The surface this antibody Fv covers is a patchwork of helices and loops on kinesin light chain from Rotaria, possibly just one domain of that protein. The loops offer prolines and polar side chains, while the helices mix charged residues with nonpolar ones.

Target sequence: MGDYLKSLCSHEKALEMLQKTLPQNHPSLANSYSNIGLVHMSMGEYTKAILCYEKALEIRQKIFPSNHPDLATSYNDMGLINAKTGEYSKALSFYEKAVEMYENAPSPDHPNLAISYNNIG

Starting antibody: VH: EVQLQQSGPGLVKPSQTLSLTCAISGDSISKSGILWNWIRQSPSRGLEWLGRTIYYEGWWNDYAVSVKSRITINPDTSKNQFSLQLNSVTPEDTAVYYCARIGPEREYGGSMFGLNVWGQGTMVTVSS VL: QAVVTQPASVSGSPGQSITISCTGTSSDIVISNDFSWYQQHPGKAPKLIIYEDSERPSGISYRFSGSKSGNTASLTISGLQAEDEANYYCSSFNNGISFGGGTKVTVL

Structure prediction before any mutation:
């Protein structure tokens, strides 16, 4: 049984601890925001999910090159959440960017590439 | 007290490779999440970011589109340095070249995200 | 095309306040711009004076302040002094760094 509230509590505790020991824009904070965003997405809390995904993307956009798989995952996550909230033009833009990045990554048959192609469709 | 010291030749002939080195003191090039950048400045182009290298679960490089086909940035962990190589230079590559760091002032509890430490600059002229 | 735009020059008298504006571009995939400001005196490397829109690094005078509204950042220099005469560059981060063309500040 997936207890989303227990998972959220654990991830939020971890984020709090990392914030006390890392700079505000460290890549490990982006991982925490992505994890929290995924839990909110699974709970159907889309407004909270988009805020978390935006924070993860903001950090990763500043740090990672265009071929880093975590950055591509953030673009894909933004596509998903914008589609869920009816922002279809934005969702398409994010999905197209994610596909571009996965196709240029060292492993172009990455599992998330198939997901991104389906989401465009 | 992080300091960046640049070295390399100031005159390069057209079609040759421009090579510069940036030595780091007061910090480690292998510290996770620190961005090590090369920037250049000319009267015609102003400040222009060329690329960067970062260590985070391995080394990752990012290059400006304008130079992507000609540029390489290499970390050297044993010397605590990183280098710039720009192939097939033309007179349009004449500029002052800078290395610069993005990272926090302190390891914990702080936040800084900007080019907070710069090398002294190297004037590179591409001419026969 | 230019991602970041700023005026070519601004002037002011000693003791006055001046403001330099800087406008980035937006797209569907850029969720926010983070602006930084750099001061450069002739023959010197640029020096970071504002990061993350409004934060001052250690050692930077409180006379320098930054703000942002939408995709437009502003640098304000209060109590203008002769040593403030320099070029000022804004930058934004978005899969790399985009610099503005620079603003020459003249102290009259």
């Amino acid at each position: 049984m997936g207890d989303y509230l227990k998972s959220l509590c654990s991830h939020e505790k971890a984020l709090e601890m990392l914030q006390k020991t890392l700079p505000q824009n460290h890549p490990s904070l982006a991982n925490s925001y992505s994890n929290i965003g995924l839990v909110h997405m699974s709970m159907g809390e889309y407004t909270k999910a988009i805020l978390c995904y935006e924070k993860a993307l903001e950090i990763r956009q500043k740090i990672f090159p265009s071929n880093h798989p975590d950055l591509a995952t953030s673009y894909n996550d933004m596509g998903l959440i914008n589609a869920k909230t009816g922002e279809y033009s934005k969702a398409l833009s994010f999905y197209e960017k994610a596909v571009e990045m996965y196709e240029n990554a060292p492993s172009p048959d990455h599992p998330n590439l198939a997901i991104s192609y389906n989401n465009i469709g | 007290e992080v300091q960046l010291q640049q070295s390399g030749p100031g005159l390069v002939k057209p079609s040759q490779t421009l090579s510069l080195t940036c030595a780091i003191s007061g910090d480690s090039i292998s510290k996770s999440g620190i961005l090590w950048n090369w920037i250049r400045q000319s009267p015609s182009r102003g400040l222009e970011w060329l690329g960067r290298t970062i260590y985070y679960e391995g080394w990752w490089n990012d290059y400006a589109v304008s130079v992507k086909s000609r540029i390489t940035i290499n970390p050297d962990t044993s010397k605590n340095q990183f280098s710039l190589q720009l192939n097939s230079v033309t007179p349009e590559d004449t500029a002052v070249y800078y290395c610069a760091r993005i990272g926090p002032e302190r390891e914990y509890g702080g936040s800084m995200f900007g080019l907070n430490v710069w090398g002294q600059g190297t004037m590179v002229t591409v001419s026969s | 095309q230019a991602v970041v735009t700023q005026p070519a020059s601004v002037s002011g008298s000693p003791g006055q306040s001046i403001t330099i504006s800087c406008t980035g571009t937006s797209s569907d995939i850029v969720i926010s711009n983070d602006f930084s400001w750099y001061q450069q005196h002739p023959g010197k490397a640029p020096k970071l004076i504002i990061y993350e829109d409004s934060e001052r690094p250690s050692g930077i005078s409180y006379r320098f302040s930054g703000s942002k509204s939408g995709n437009t950042a502003s640098l304000t220099i209060s109590g203008l002094q002769a040593e403030d005469e320099a070029n000022y560059y804004c930058s934004s981060f978005n899969n790399g760094i985009s610099f503005g063309g620079g603003t020459k500040v003249t102290v009259l």

All structures and binding outcomes here are computed predictions, not laboratory measurements. Numbering runs sequentially along each chain, not by an antibody scheme. Antibody residues are marked heavy or light, and unmarked residues are the target's. Each mutant is made from, and compared with, the best design so far.

Does the mutant with heavy Pro104→Asn, heavy Tyr108→Leu and heavy Phe113→His bind more tightly or more loosely than the start?

More loosely, by prediction, so it is dropped. In the starting CDR-H3, the proline rests on Pro23, the tyrosine on Thr21 and the phenylalanine on Lys62 and Ile63. Disturbed nonpolar packing is a plausible cause, but the mutant cannot be placed reliably enough to tell.

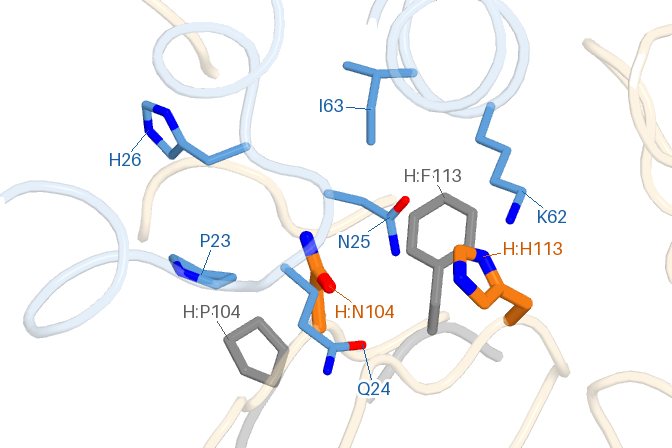
Heavy Phe113→His and heavy Pro104→Asn near Pro23, Lys62 and Ile63, with old side chains gray, new ones orange and target residues blue. Dashes in these pictures mark polar contacts in a single prediction; the discussion ignores those that don't recur across predictions.

Do heavy Tyr56→Trp, light Ile31→Asp and light Phe93→Ser cost affinity?

Yes, predicted affinity falls, and the start stands. Tryptophan still covers His26, Pro27 and Phe64 but lacks the tyrosine's hydrogen bond to Asn31. Aspartate gives up the isoleucine's packing against Glu54, Leu57 and Glu58, perhaps repelled by the glutamates. The serine makes only glancing contact, and light-chain hydrogen bonds to target Ser93 and Gln61 disappear.

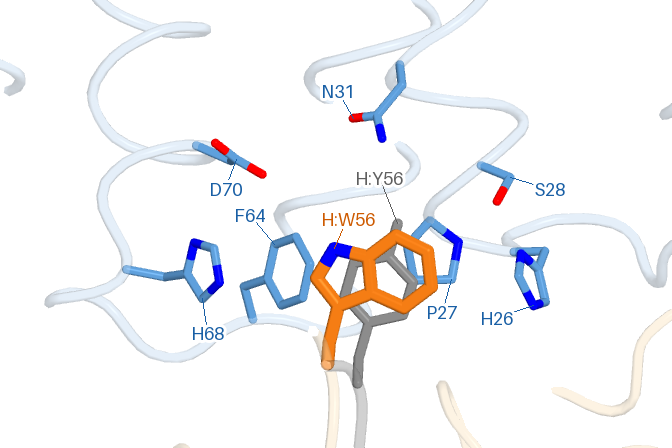
Heavy Tyr56→Trp beside His26, Pro27, Asn31 and Phe64.

Do heavy Gly33→Ala and light Ile29→Leu improve the fit?

Yes, modelled binding improves, and both are carried forward. Alanine's added methyl group settles against Pro27, which glycine only brushes. Leucine keeps the isoleucine's contacts with Ser93, Phe94 and Lys97 and its backbone hydrogen bond to Gln61. Two hydrogen bonds vanish elsewhere, so better packing may outweigh them, though neither change can be credited alone.

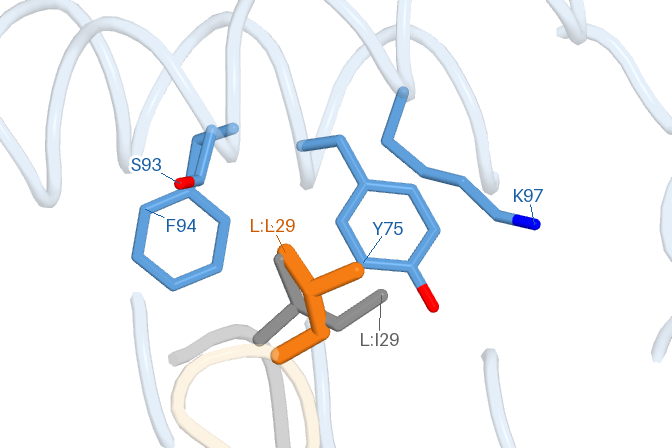
Light Ile29→Leu among Tyr75, Ser93, Phe94 and Lys97.

Would the antibody hold on more firmly with heavy Tyr108→Glu and light Leu29→Phe?

No, it is expected to hold about as firmly as before, and neither is kept. Glutamate grazes Thr21 just as tyrosine does. Phenylalanine retains the leucine's contacts and also reaches Tyr75, suggesting that this patch has room for a ring.

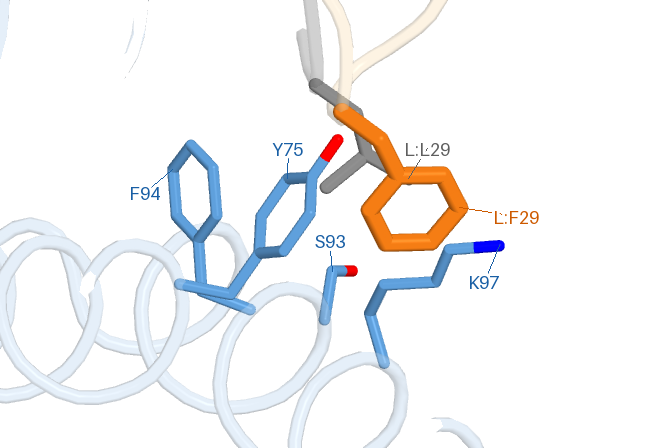
Light Leu29→Phe with Tyr75, Ser93, Phe94 and Lys97.

If only improvements qualify, does the mutant with heavy Asn61→Thr, heavy Gly110→Leu, light Asp28→Thr and light Ile31→Arg make the cut?

It doesn't; computed binding drops sharply. Arginine forms a salt bridge with Glu58 but abandons the isoleucine's packing against Glu54 and Leu57. The other changed sites touch little before or after. The antibody shifts, gaining some nonpolar contacts while light Leu29 loses its bond to Gln61. A new salt bridge need not mean a better interface.

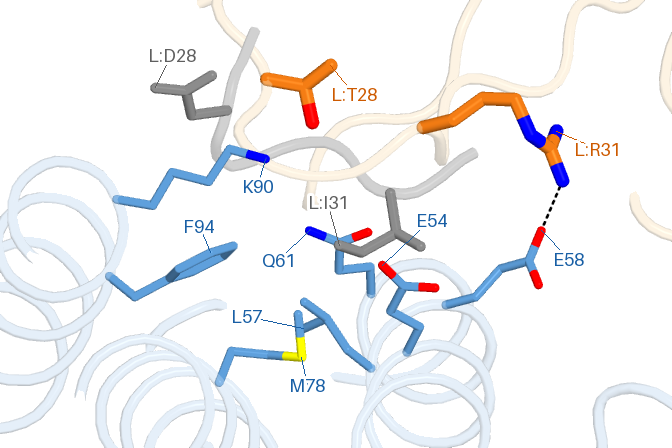
Light Ile31→Arg and light Asp28→Thr near Glu54, Leu57, Glu58 and Lys90.

Do heavy Leu35→Asp and light Ser32→His favor or disfavor binding?

They strongly disfavor it in the prediction and are discarded. The leucine lies at the edge of Lys62 and Ile63, and the serine sits against Glu58. Burying a charge or crowding a small site could be costly, but the mutant has no trustworthy placement to confirm either.

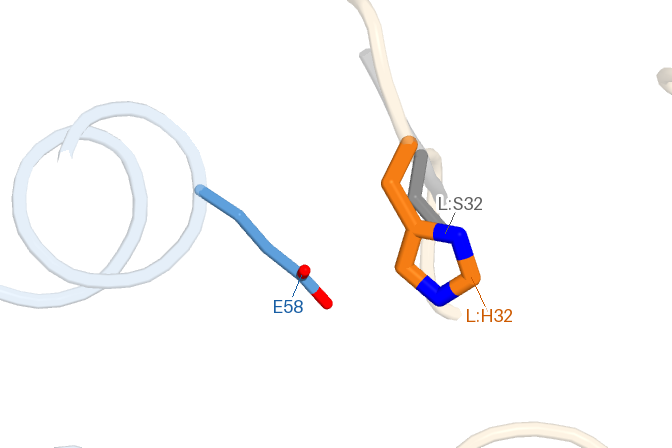
Light Ser32→His next to Glu58.

Is binding tighter or looser with heavy Leu35→Ile, heavy Asn61→Met and heavy Gly110→Leu?

Looser, as modelled, so none is adopted. Isoleucine makes fuller contact with Ile63 than the original leucine does, while the other two positions still skim Pro65 and Pro23. These contacts do not explain the decline.

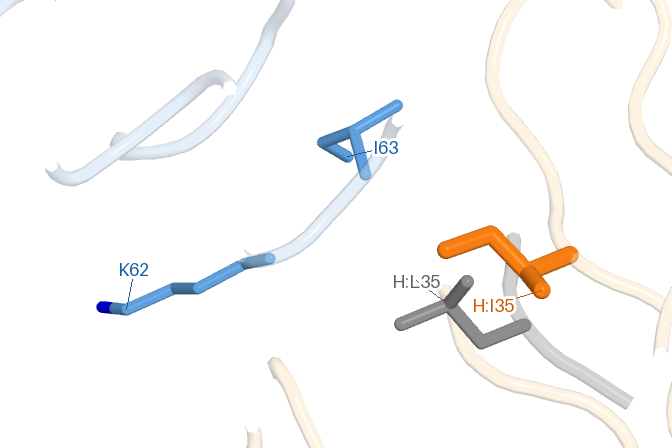
Heavy Leu35→Ile beside Lys62 and Ile63.

Is affinity lost with heavy Leu35→Ser, heavy Met112→Phe, heavy Phe113→Pro and light Leu29→Ile?

Yes, a large loss is predicted, and the mutant is set aside. Heavy Phe113 lies against Asn25, Lys62 and Ile63, whereas proline makes no lasting contact, and nor does the serine. The new phenylalanine next door reaches Pro23, Asn25 and Ile63, apparently without compensating. Light Ile29 keeps its packing but here lacks the backbone bond to Gln61.

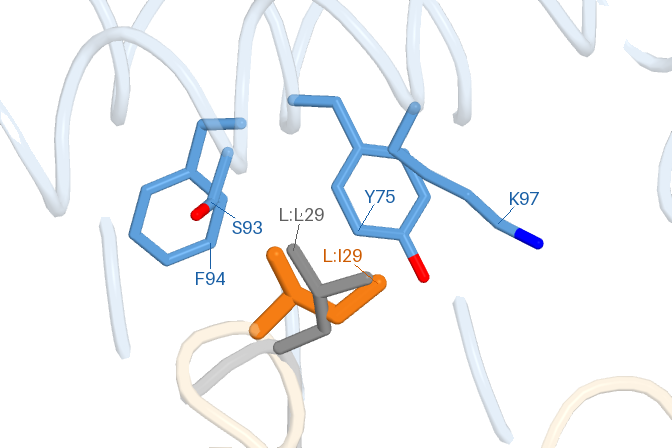
Light Leu29→Ile near Tyr75, Ser93, Phe94 and Lys97.

Do heavy Glu107→Pro, heavy Met112→Glu and light Asn94→Tyr make the surfaces more complementary?

Yes, predicted binding improves, and all three join the best design so far. Tyrosine reaches Gln61, which the shorter asparagine does not engage. Neither new heavy residue touches the target consistently, though they might influence the shape of CDR-H3. Elsewhere, His26 gains a hydrogen bond from heavy Ser32 and packing from heavy Tyr56. The three contributions cannot be separated.

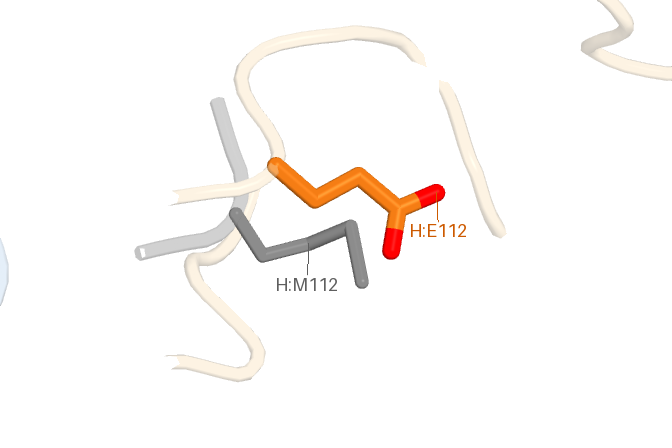
Heavy Met112→Glu, with no target residue close enough to draw.

Would heavy Ile54→Arg, heavy Gly109→His, heavy Phe113→Gln and light Leu29→Glu give a firmer grip?

No, the computed grip is far weaker, and they are rejected. The isoleucine and glycine have little or no target contact, but the phenylalanine covers Ile63 and the leucine meets Phe94. Polar replacements probably suit those nonpolar partners poorly, although the mutant's position is too uncertain to show new contacts.

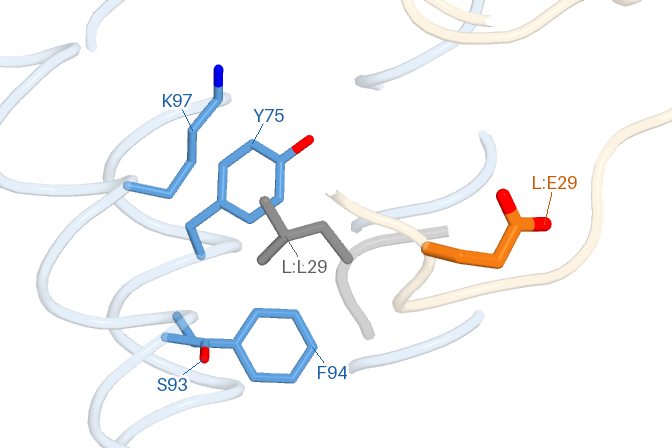
Light Leu29→Glu, laid onto the earlier design's pose, near Tyr75, Ser93, Phe94 and Lys97.

On a budget reserved for better binders, do heavy Arg52→Lys, heavy Tyr56→Ile and light Asp34→Ile earn a place?

They don't; predicted binding falls steeply. Lysine bonds to the backbone of Ile63 instead of Lys62. Heavy Ile56 keeps contact with Pro27 and Phe64 but cannot make the tyrosine's hydrogen bonds to Ser28 and Asn31. Light Ile34 removes a negative charge near Glu58, yet also the salt bridge to Lys62. These polar links may be hard to replace with packing.

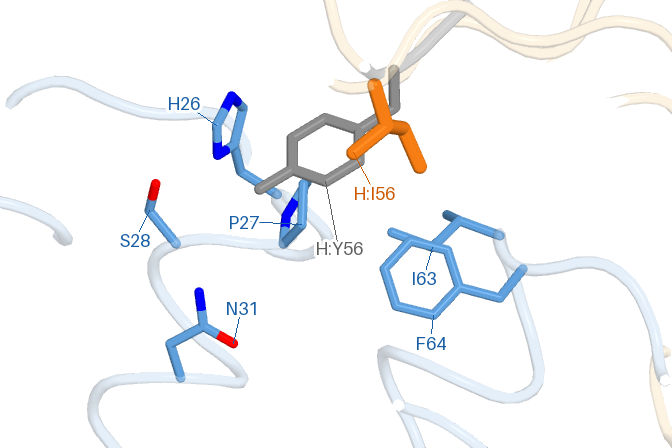
Heavy Tyr56→Ile among Pro27, Ser28, Asn31 and Phe64.

Is binding favored by heavy Arg52→Ser, heavy Trp60→Val, heavy Gly110→Asn and heavy Ser111→His?

It is strongly disfavored in the model, so nothing is retained. Serine loses the long arginine's bond to the Lys62 backbone. Valine touches Pro65 and His68 but misses Pro69 and Pro106, which the broad tryptophan also covers. Histidine stays on Gln24 without the old bond to Asn25, and asparagine adds no contact. Lost reach is a likely part of the cost.

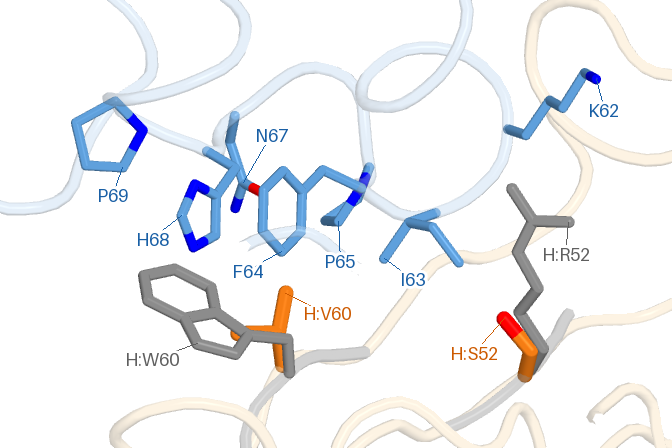
Heavy Trp60→Val and heavy Arg52→Ser near Lys62, Pro65, His68 and Pro69.

Do heavy Ser32→Gly, heavy Ile54→Val, heavy Phe113→Leu and light Phe93→Ile tighten or loosen binding?

They are predicted to loosen it greatly and are left behind. Glycine loses the hydrogen bond to His26, and leucine keeps Asn25 and Lys62 but not Ile63. The other two sites remain marginal. Heavy Leu35 also leaves Ile63 and heavy Arg52 releases Lys62, suggesting that several modest trims can unsettle their neighbors.

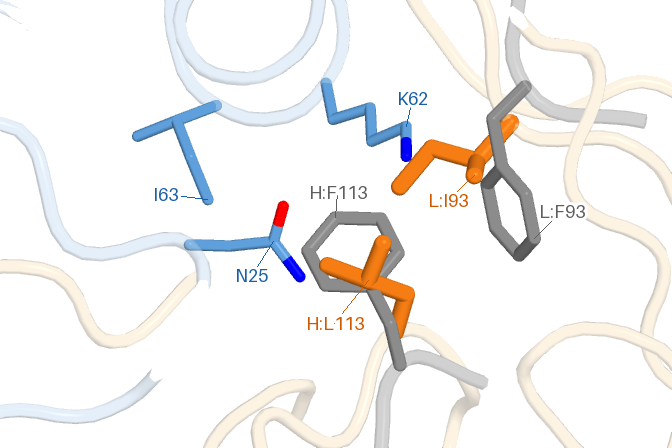
Heavy Phe113→Leu and light Phe93→Ile around Asn25, Lys62 and Ile63.

Does the mutant with heavy Ile54→Leu, heavy Glu57→Lys, light Phe93→Tyr and light Ile97→Val lose affinity?

No, it gains predicted affinity and becomes the best design so far. Direct additions are faint: leucine now brushes Phe64, lysine Asn31 and tyrosine Lys62, while valine stays out of contact. The benefit may be indirect, since new backbone hydrogen bonds join heavy Gly110 to Gln24, and light Ile31 and light Ser32 to Gln61.

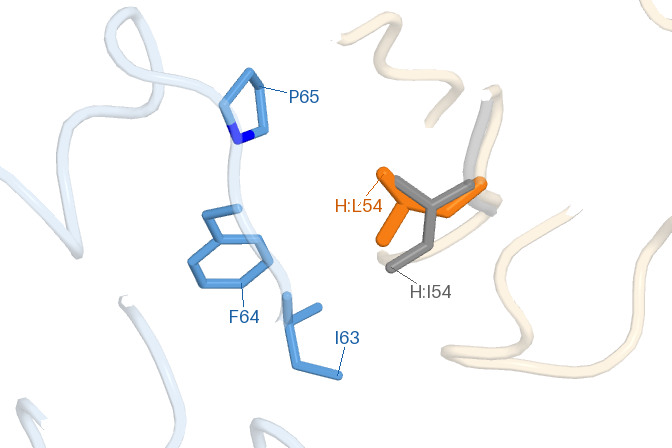
Heavy Ile54→Leu beside Ile63, Phe64 and Pro65.

Does the fit improve with light Leu29→Ile and light Tyr94→Asn, which restore two starting residues?

No, modelled binding worsens, so leucine and tyrosine stay. Isoleucine preserves the leucine's contacts and adds Tyr75, but asparagine scarcely reaches Gln61. The backbone bonds from heavy Gly110 and light Ile31 disappear, although two other hydrogen bonds form. This supports leucine and tyrosine as a pair without showing which matters more.

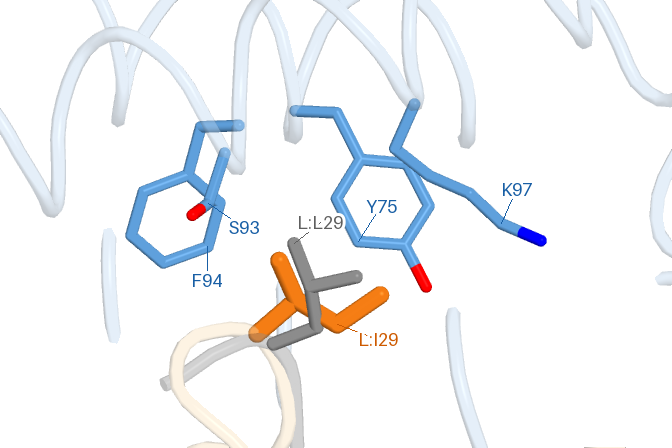
Light Leu29→Ile with Tyr75, Ser93, Phe94 and Lys97.

With heavy Ser32→Leu, heavy Ser111→Asp and light Asp34→Tyr, would the target be held more firmly?

No, much less firmly by prediction, and none is kept. Leucine cannot hydrogen bond to His26, while the new aspartate stays against Gln24. Tyrosine trades the Lys62 salt bridge for a hydrogen bond to Glu58. Light Glu52 pairs with Lys62 instead, but packing around His26 and the backbone bond to Gln24 are lost, which may outweigh that repair.

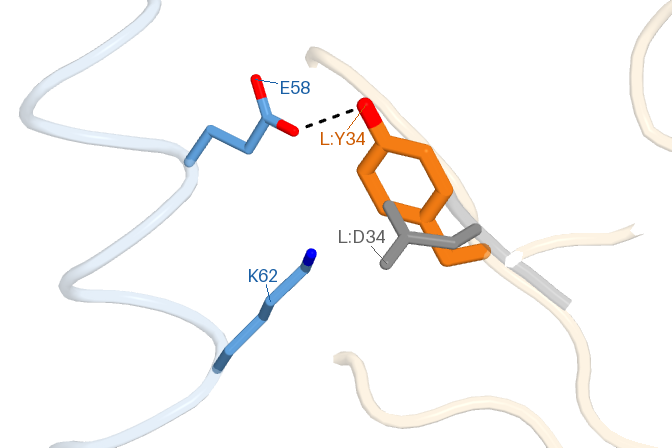
Light Asp34→Tyr near Glu58 and Lys62.

If stronger binding is the price of entry, do light Leu29→Phe, light Ser32→Val, light Glu52→Asn and light Tyr93→Trp qualify?

They don't; computed binding goes down. Phenylalanine's backbone bonds to Tyr75 rather than Gln61. Valine loses the serine's contacts with Glu58, Gln61 and Lys62, and asparagine drops the bond to Asn25. Tryptophan presses more fully against Lys62, but light Tyr94 leaves Gln61, so the thinning network around that glutamine may be responsible.

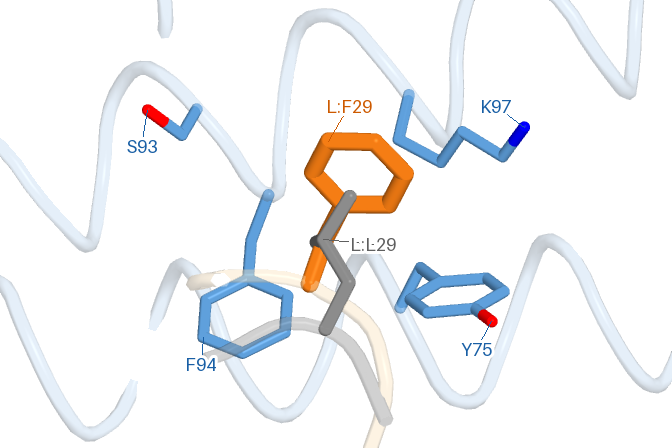
Light Leu29→Phe among Tyr75, Ser93, Phe94 and Lys97.

The overall best design carries heavy Gly33→Ala, Ile54→Leu, Glu57→Lys, Glu107→Pro and Met112→Glu, together with light Ile29→Leu, Phe93→Tyr, Asn94→Tyr and Ile97→Val. It is predicted to bind far better than the start, with a confidently modelled interface.

Its sequence: VH: EVQLQQSGPGLVKPSQTLSLTCAISGDSISKSAILWNWIRQSPSRGLEWLGRTLYYKGWWNDYAVSVKSRITINPDTSKNQFSLQLNSVTPEDTAVYYCARIGPERPYGGSEFGLNVWGQGTMVTVSS VL: QAVVTQPASVSGSPGQSITISCTGTSSDLVISNDFSWYQQHPGKAPKLIIYEDSERPSGISYRFSGSKSGNTASLTISGLQAEDEANYYCSSYYNGVSFGGGTKVTVL

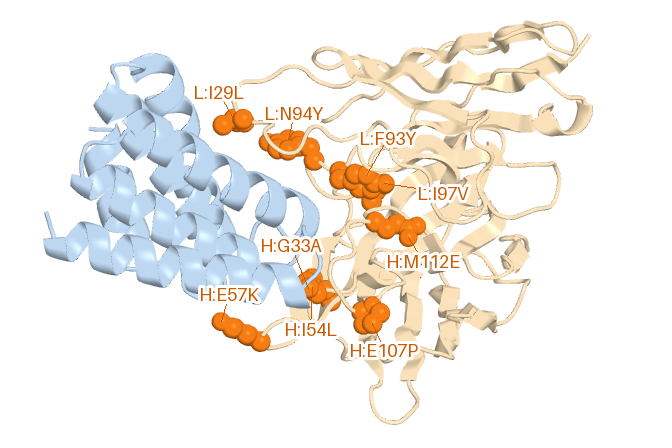
The whole final complex, with the target pale blue, the antibody pale orange and side chains that differ from the start as orange spheres.

What does this target want from a binder?

On the target's loops, the predictions favor broad aromatic side chains: heavy Tyr56 over Pro27 and Phe64 with a hydrogen bond to Asn31, heavy Trp60 across Pro65, His68 and Pro69, and heavy Phe113 against Lys62 and Ile63. Small heavy Ser32 and heavy Ala33 suit His26 and Pro27. Lys62 is best served by heavy Arg52 at its backbone and light Asp34 at its charge.

On the helices, they favor nonpolar light Leu29 and light Ile31, small light Ser32 and aromatic light Tyr94, which together surround Gln61 with backbone hydrogen bonds and packing. They argue against shrinking the aromatic anchors, putting charges in nonpolar sites, or trading established polar links for bulk. Because every mutant combines changes, each preference at a single position remains an inference.